Mutating a minibinder against an HNH domain-containing protein

The target was an HNH domain-containing protein from Methylobacteriaceae.

Target sequence: MVKFRLPIPRNDGIQTAIRKIASGDHRVPTILGRRATPAARVVRAPEPERPKTAGRGYDNLWRKTSERHRRRHPFCVFCAQEGRQRLADAVDHKIPIDDGGDRLKAANLQSLCWHHHNGLKAAMQVYAREHGQIYLLPLWCDNPSERPKRLR

Starting minibinder sequence: MTPEELELFDEAQELITELIEKYSSKEEILKEFKKRFPPSMPKEEARIVAMGAYDLFEDTNDEEYKELKEYFKKRLEELQ

The two are predicted to dock like this:
Amino acid sequence: MVKFRLPIPRNDGIQTAIRKIASGDHRVPTILGRRATPAARVVRAPEPERPKTAGRGYDNLWRKTSERHRRRHPFCVFCAQEGRQRLADAVDHKIPIDDGGDRLKAANLQSLCWHHHNGLKAAMQVYAREHGQIYLLPLWCDNPSERPKRLR
Amino acid sequence: MTPEELELFDEAQELITELIEKYSSKEEILKEFKKRFPPSMPKEEARIVAMGAYDLFEDTNDEEYKELKEYFKKRLEELQ
Repeated sequence: MVKFRLPIPRNDGIQTAIRKIASGDHRVPTILGRRATPAARVVRAPEPERPKTAGRGYDNLWRKTSERHRRRHPFCVFCAQEGRQRLADAVDHKIPIDDGGDRLKAANLQSLCWHHHNGLKAAMQVYAREHGQIYLLPLWCDNPSERPKRLR
Repeated sequence: MTPEELELFDEAQELITELIEKYSSKEEILKEFKKRFPPSMPKEEARIVAMGAYDLFEDTNDEEYKELKEYFKKRLEELQ
């Protein structure tokens, strides 16, 4: 069984703890997910990613990139488009990595709350895949009036 | 840090992140970084830029980026 680096914690919390234990550079955390940490810990952890040639620094690149994005954009973009102010729970890829989206480019990132991340954004992704329109996801994210009528 | 300094910090970190994705050699990465952030820029701004770039590597020991980490650590020491 090949064990890859565990780049991103899941909401069950296991992945971050395993990474720290495997590296040997920190004490074993008492709980996965670390309930005492800031609300950013509620970020839905992406599926573990295949390693790239960049090795371990790739996980740090995402961590720093997402931390920077959250600091600059602390509110859910979709909530704001609907006239509400709500703190984001996650940094979301407008085009998912599995669909060829850039992992680290700011233009492919947005801050979303759980409700929109798991609701409207997920529905947009399904629609885009079904209609061969993945390339339009950034436009739809940034411009609600450009979304298919069902997803406005 | 002031909002303007934080913007410069973030710009430097974003640029080095993008360059690492685009180039495999330290030499090409630094060449492009220096085009945007020339070594001749004002010392106060150069320090913020070096801080932003170094922060990307501070808590990693990845061998692939060891030379970049050491470069920016040295820049910070020079800009004290």

All structures and effects on binding were predicted by computer, and none was measured.

The first variant combined Leu56Val and Tyr65Trp, and its predicted affinity was lower than that of the starting design, which remained the baseline, the best design so far. Binder Leu56 had rested against target Leu61 and Lys64 and made a backbone hydrogen bond to target Asn60, while binder Tyr65 had covered target Gly57. The variant could not be placed reliably on the target. Valine may have reached too little, or tryptophan taken too much room.

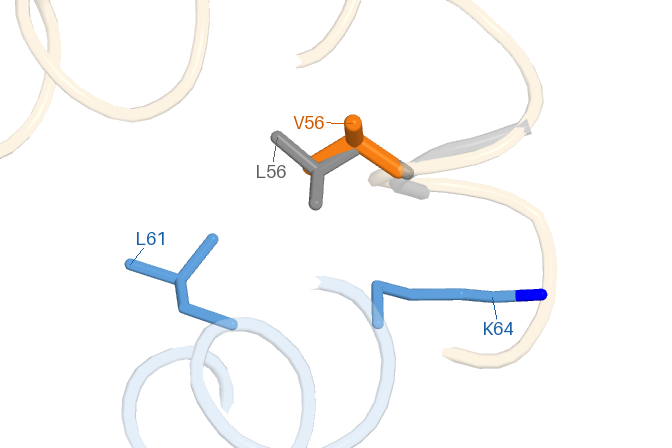
Leu56Val near target Leu61 and Lys64, with the old side chain in gray, the new one in orange and target residues in blue. The close-ups each come from a single predicted structure, whose polar contacts are dashed; a bond that most other predictions lack is treated as absent in the text.

The variant with Leu19Ile and Thr60Asn was expected to bind far more tightly than the baseline. Binder position 19 made no lasting contact either way. The loop residue Thr60 had only grazed target Asn60, whereas asparagine lay against it and target Gly57, hydrogen bonding to the glycine's backbone. The binder shifted: its Glu21 and its Asp55 backbone gained hydrogen bonds to target Tyr58 and Lys64 respectively, and its Phe57 met target Leu61. The new amide seemed the likelier cause, though it was not isolated. Both mutations were kept.

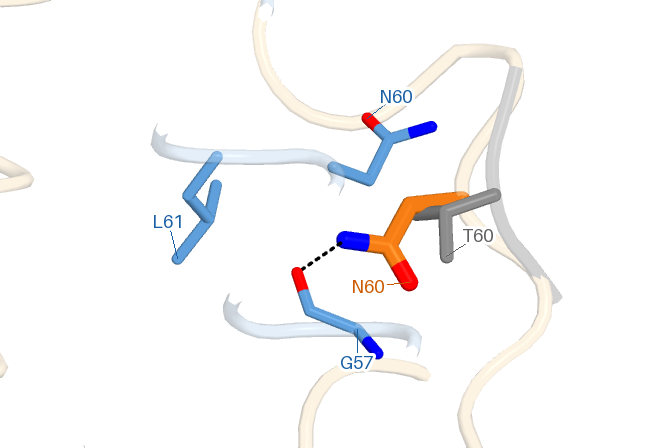
Thr60Asn beside target Gly57, Asn60 and Leu61.

For Gln13Arg with Ile20Gln, computed affinity fell sharply. Binder Gln13 had hydrogen bonded to target Arg68, and binder Ile20 had brushed target Leu61. No dependable complex emerged, but an arginine facing another arginine could have caused repulsion. The baseline stood.

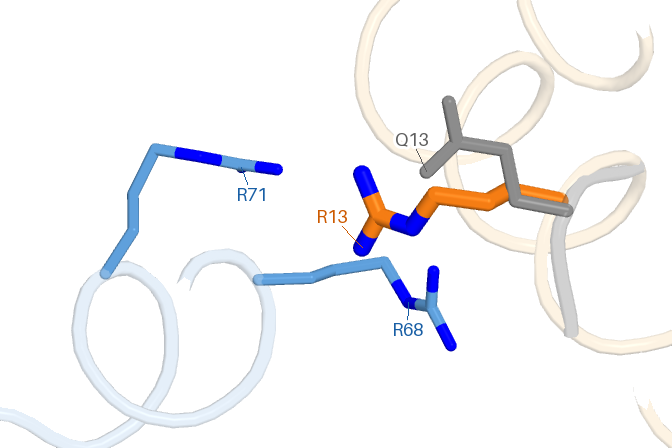
Gln13Arg with target Arg68 and Arg71.

When Gln13Lys, Glu28Ser and Asp59Leu were introduced, predicted binding declined steeply. Binder Asp59 had formed a salt bridge with target Arg63 and a hydrogen bond with target Asn60, neither of which a leucine side chain could supply. Lysine would also bring positive charge toward target Arg68, while binder Glu28 had no regular partner. With the variant's placement uncertain, these explanations remained inferences, and it was dropped.

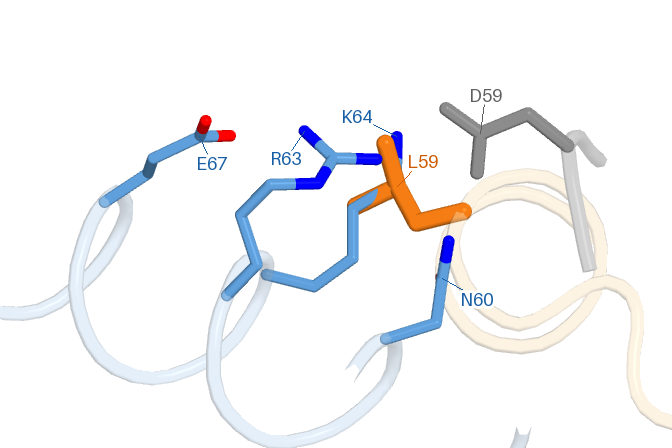
Asp59Leu among target Asn60, Arg63, Lys64 and Glu67.

According to the structural model, Ile20Thr alone greatly decreased binding, and it was not kept. Isoleucine had made only glancing contact with target Leu61, and threonine held none. The binder moved, its Glu21 losing the hydrogen bond to target Tyr58 and its Tyr65 leaving target Gly57. Even a light hydrophobic contact may therefore have helped to seat the whole binder.

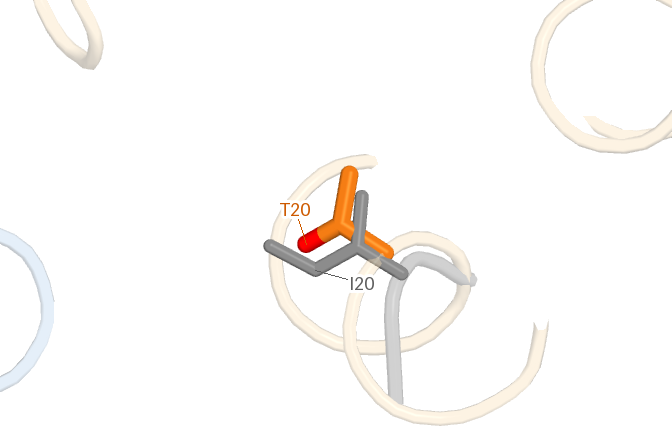
Ile20Thr, with no target residue near enough to be drawn.

Once Asp10Tyr, Glu14Ile and Glu21Ile were in the sequence, predicted affinity was far lower. Binder Asp10 had formed salt bridges with target Arg71 and Arg72, binder Glu14 had paired with target Arg68, and binder Glu21 had hydrogen bonded to target Tyr58. The variant had no well-defined binding position, plausibly because the first helix had lost acids that complemented this basic surface. The baseline was retained.

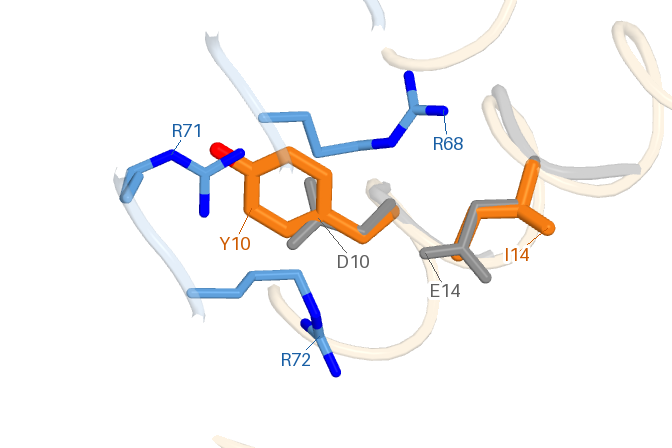
Asp10Tyr and Glu14Ile with target Arg68, Arg71 and Arg72.

The variant carrying Glu14Asp, Leu56Tyr and Phe57Tyr was expected to bind much more weakly and was discarded. Binder Leu56 and Phe57 had both leaned on target Leu61, and binder Glu14 had bridged to target Arg68. No trustworthy arrangement was found afterward. Two tyrosines may have been too bulky or polar for the hydrophobic patch, although their effect could not be separated from that of the shorter acid.

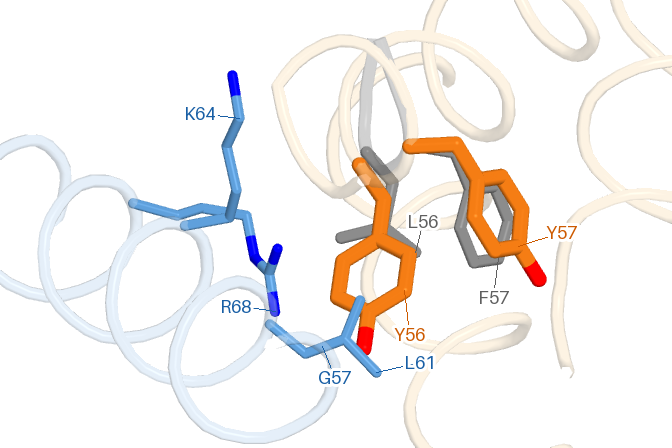
Leu56Tyr and Phe57Tyr near target Gly57, Leu61, Lys64 and Arg68.

For Lys22Glu, modelled affinity rose. The lysine had no stable partner, but glutamate lay against target Lys105 and formed a salt bridge with it. As the binder adjusted, its Asp10 settled against target Arg72, and its Thr17 and Glu18 gained hydrogen bonds to target Arg68 and the Ala106 backbone respectively, while its Asp59 lost one to target Asn60. This single mutation earned the credit, probably through charge complementarity, and joined the baseline.

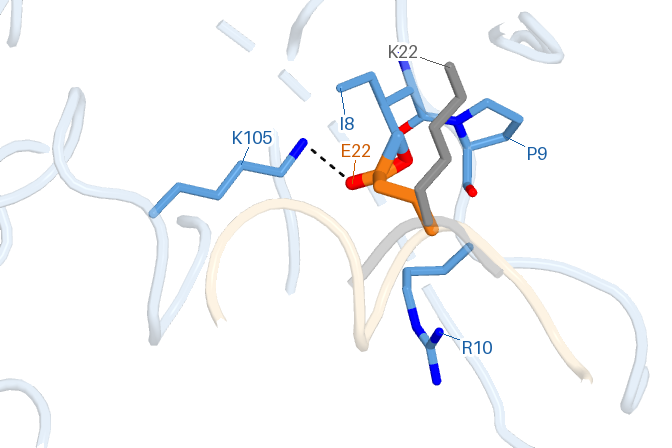
Lys22Glu with target Ile8, Pro9, Arg10 and Lys105.

When Glu21Trp, Glu22Ile and Asp62Ser were introduced, computed binding dropped markedly. Tryptophan spread across target Arg50, Pro51 and Tyr58 but lacked glutamate's hydrogen bond to the tyrosine. Isoleucine gave up the bridge to target Lys105, and serine lost a hydrogen bond to the backbone of target Gly57. The binder shifted, gaining contacts through its Leu6 and Ile20 but losing the hydrogen bonds of its Thr17 and Glu18. Added packing apparently could not replace the polar links, and the baseline stayed.

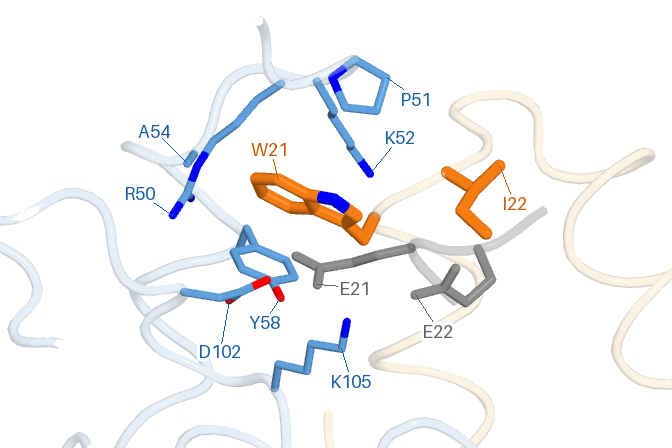
Glu21Trp and Glu22Ile with target residues including Arg50, Pro51, Tyr58 and Lys105.

In the model, Glu11Arg, Glu14Asp and Tyr23Ile together increased binding. The binder took a different pose, in which its Asp14 formed salt bridges with target Arg68 and Arg72, residues that Glu14 had by then only skimmed. Binder position 11 had no steady partner before or after, and position 23 lost a faint contact with target Arg10. Asp14 offered the clearest explanation, but it was never tested alone and had also appeared in the unfavorable double-tyrosine variant. All three mutations were carried forward.

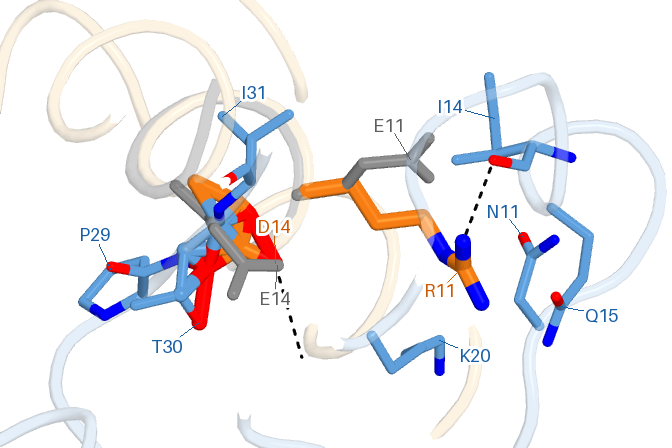
Glu14Asp and Glu11Arg with target residues including Asn11, Ile14, Gln15 and Lys20.

With Pro3Lys, Glu22Ser and Leu56Trp in place, predicted affinity was much lower. Binder Glu22 had bridged to target Lys105, despite lying near the like charge of target Asp102, and binder Leu56 had fitted against target Leu61 and Lys64. Binder Pro3 had been outside the interface. The new complex was too uncertain to interpret, though a lost bridge and an oversized ring were both plausible causes. None of these mutations was kept.

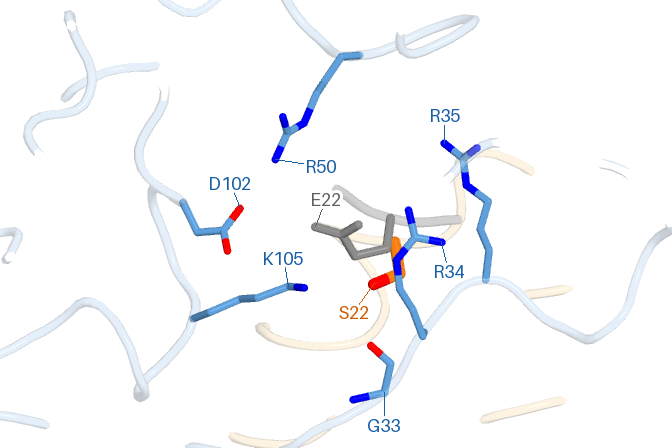
Glu22Ser with target residues including Arg50, Asp102 and Lys105.

The Glu64Phe variant was expected to bind more weakly than the baseline. Binder Glu64, in the fourth helix, had formed a salt bridge with target Arg56, whereas phenylalanine found no lasting partner. In the shifted pose, binder Ile20 left target Leu61, and binder Glu21 traded its bridge to target Arg103 for hydrogen bonds to the target backbone, close to the negative charge of target Asp102. The lost charge pair probably set off these changes, and Glu64 was retained.

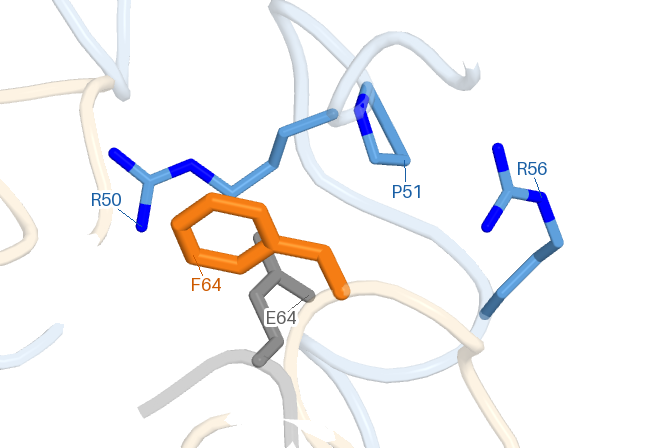
Glu64Phe near target Arg50, Pro51 and Arg56.

For Leu6Glu, Gln13Glu and Glu18Lys together, computed affinity fell a long way. In a different pose, binder position 6 lost its contact with target Arg71, and position 13 exchanged its hydrogen bond to target Arg68 for a salt bridge with target Lys64. Binder Glu18 had engaged target Lys105 and the Ala106 backbone, but lysine sat against the like charge of target Arg68. The new bridge seemingly did not offset these costs, and the variant was set aside.

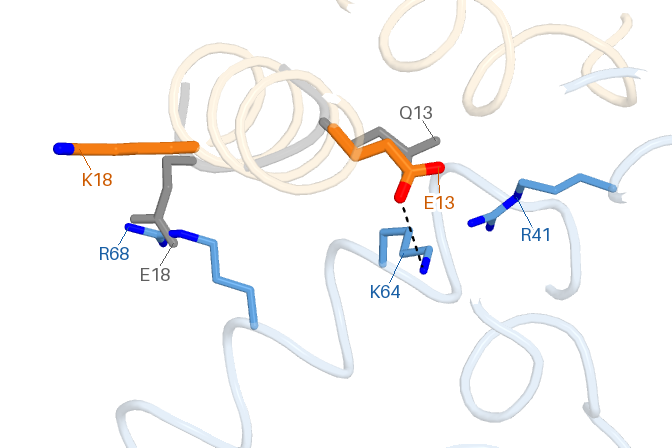
Glu18Lys and Gln13Glu with target Arg41, Lys64 and Arg68.

When Glu22Gln and Asn60Thr were introduced, predicted binding declined strongly, so the baseline was unchanged. Neutral glutamine could not keep the salt bridge and merely brushed target Lys105 and Ala106. Binder Asn60 had lain against target Asn60, while threonine, in a rearranged complex, hydrogen bonded to target Asp59 and touched target Leu61. The result agreed with the earlier gains at both positions, without showing which mattered more.

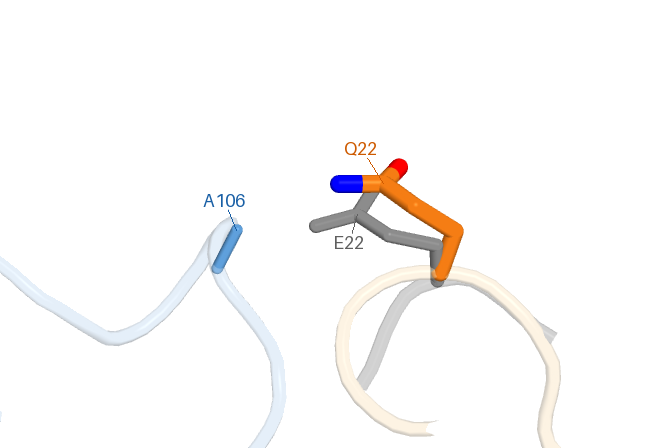
Glu22Gln beside target Ala106.

According to the structural model, Pro3Asp with Asp14Ala greatly reduced binding. Binder Pro3 had no consistent contact, but binder Asp14 had bridged target Arg68 and Arg72, which alanine could not do. The variant yielded no credible binding geometry and was rejected, with the missing carboxylate the likelier reason.

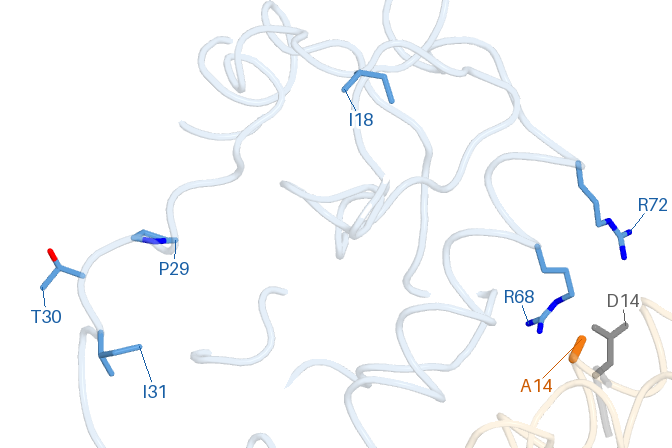
Asp14Ala with target residues including Arg68 and Arg72.

Once Pro3Val, Glu18Ile and Asp62Gly were present, modelled affinity was far lower. The binder sat differently, with its Ile18 against target Arg68 in place of the glutamate's contacts with target Lys105 and Ala106. Glycine lost the salt bridge from binder Asp62 to target Arg56, and binder position 3 stayed out of contact. Removing either acid could have been responsible, and the baseline kept both.

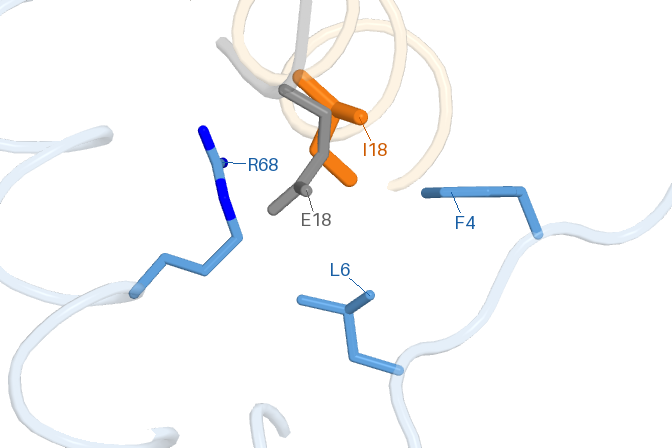
Glu18Ile with target Phe4, Leu6 and Arg68.

The variant with Leu6Glu, Arg11Leu and Glu28Gln was expected to bind less tightly and was not adopted. The pose changed, and binder positions 11 and 28 remained without steady partners. Binder Leu6 had rested on target Arg71, yet glutamate formed no bridge in its place. Arginine also offers a nonpolar stretch of side chain, which leucine may have suited better here.

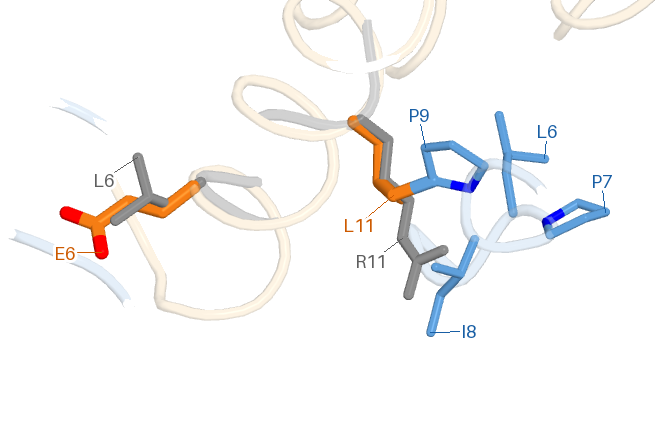
Arg11Leu and Leu6Glu with target Leu6, Pro7, Ile8 and Pro9.

For Leu8Asp with Tyr65Asp, predicted affinity fell heavily. Binder Tyr65 had lain across target Arg56 and Leu61, while aspartate, in an altered pose, scarcely reached target Arg56 and Gly57. Losing the ring probably cost useful packing. Binder position 8 had no steady target contact in either form, so the contacts could not reveal its share. Neither mutation was kept.

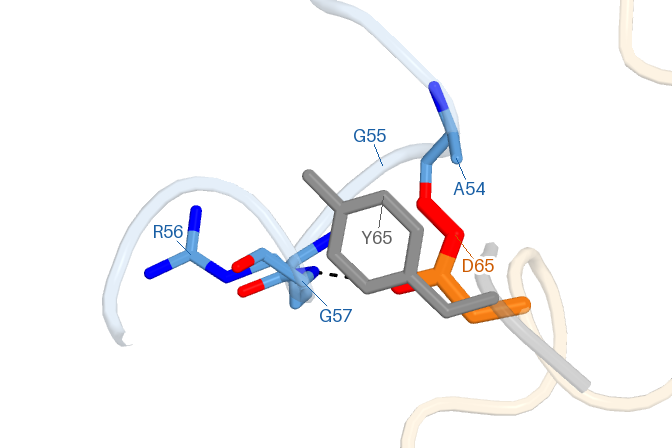
Tyr65Asp near target Ala54, Gly55, Arg56 and Gly57.

The best design overall carried Glu11Arg, Glu14Asp, Leu19Ile, Lys22Glu, Tyr23Ile and Thr60Asn. It had a confidently modelled interface and was predicted to bind far better than the starting design.

Final sequence: MTPEELELFDRAQDLITEIIEEISSKEEILKEFKKRFPPSMPKEEARIVAMGAYDLFEDNNDEEYKELKEYFKKRLEELQ

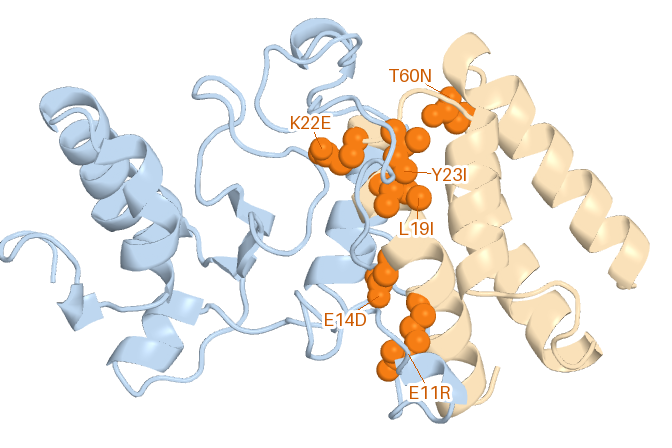
The whole final complex, with the target in pale blue, the binder in pale orange and the side chains that differ from the start as orange spheres.

The predictions favored a binder that met this basic target surface with well-placed acids. On the first helix, Asp10 paired with target Arg71 and Arg72, Asp14 with target Arg68 and Arg72, Glu21 with target Arg103, and Glu22 with target Lys105. Further along the binder, Asp55 paired with target Lys64, Asp59 with target Arg63, and Asp62 and Glu64 with target Arg56. Of these, only Glu22 and Glu64 were supported by single mutations. The favored design also offered hydrogen bonds from Gln13 and Thr17 to target Arg68 and from Glu18 to the backbone of target Ala106, and it had asparagine at loop position 60.

Around target Leu61, the predictions favored a hydrophobic group of binder residues: Ile20, Leu56, Phe57 and Tyr65. Binder Leu6 added a nonpolar contact with target Arg71. The predictions argued against a polar residue at binder position 20 and, on the evidence of combined mutations only, against resizing binder residues 56, 57 or 65 or placing positive charge at 13 or 18. They also disfavored removing paired acids, but did not reward negative charge everywhere, since the variants that put acids in place of binder Leu6 or Tyr65 were all predicted to bind more weakly.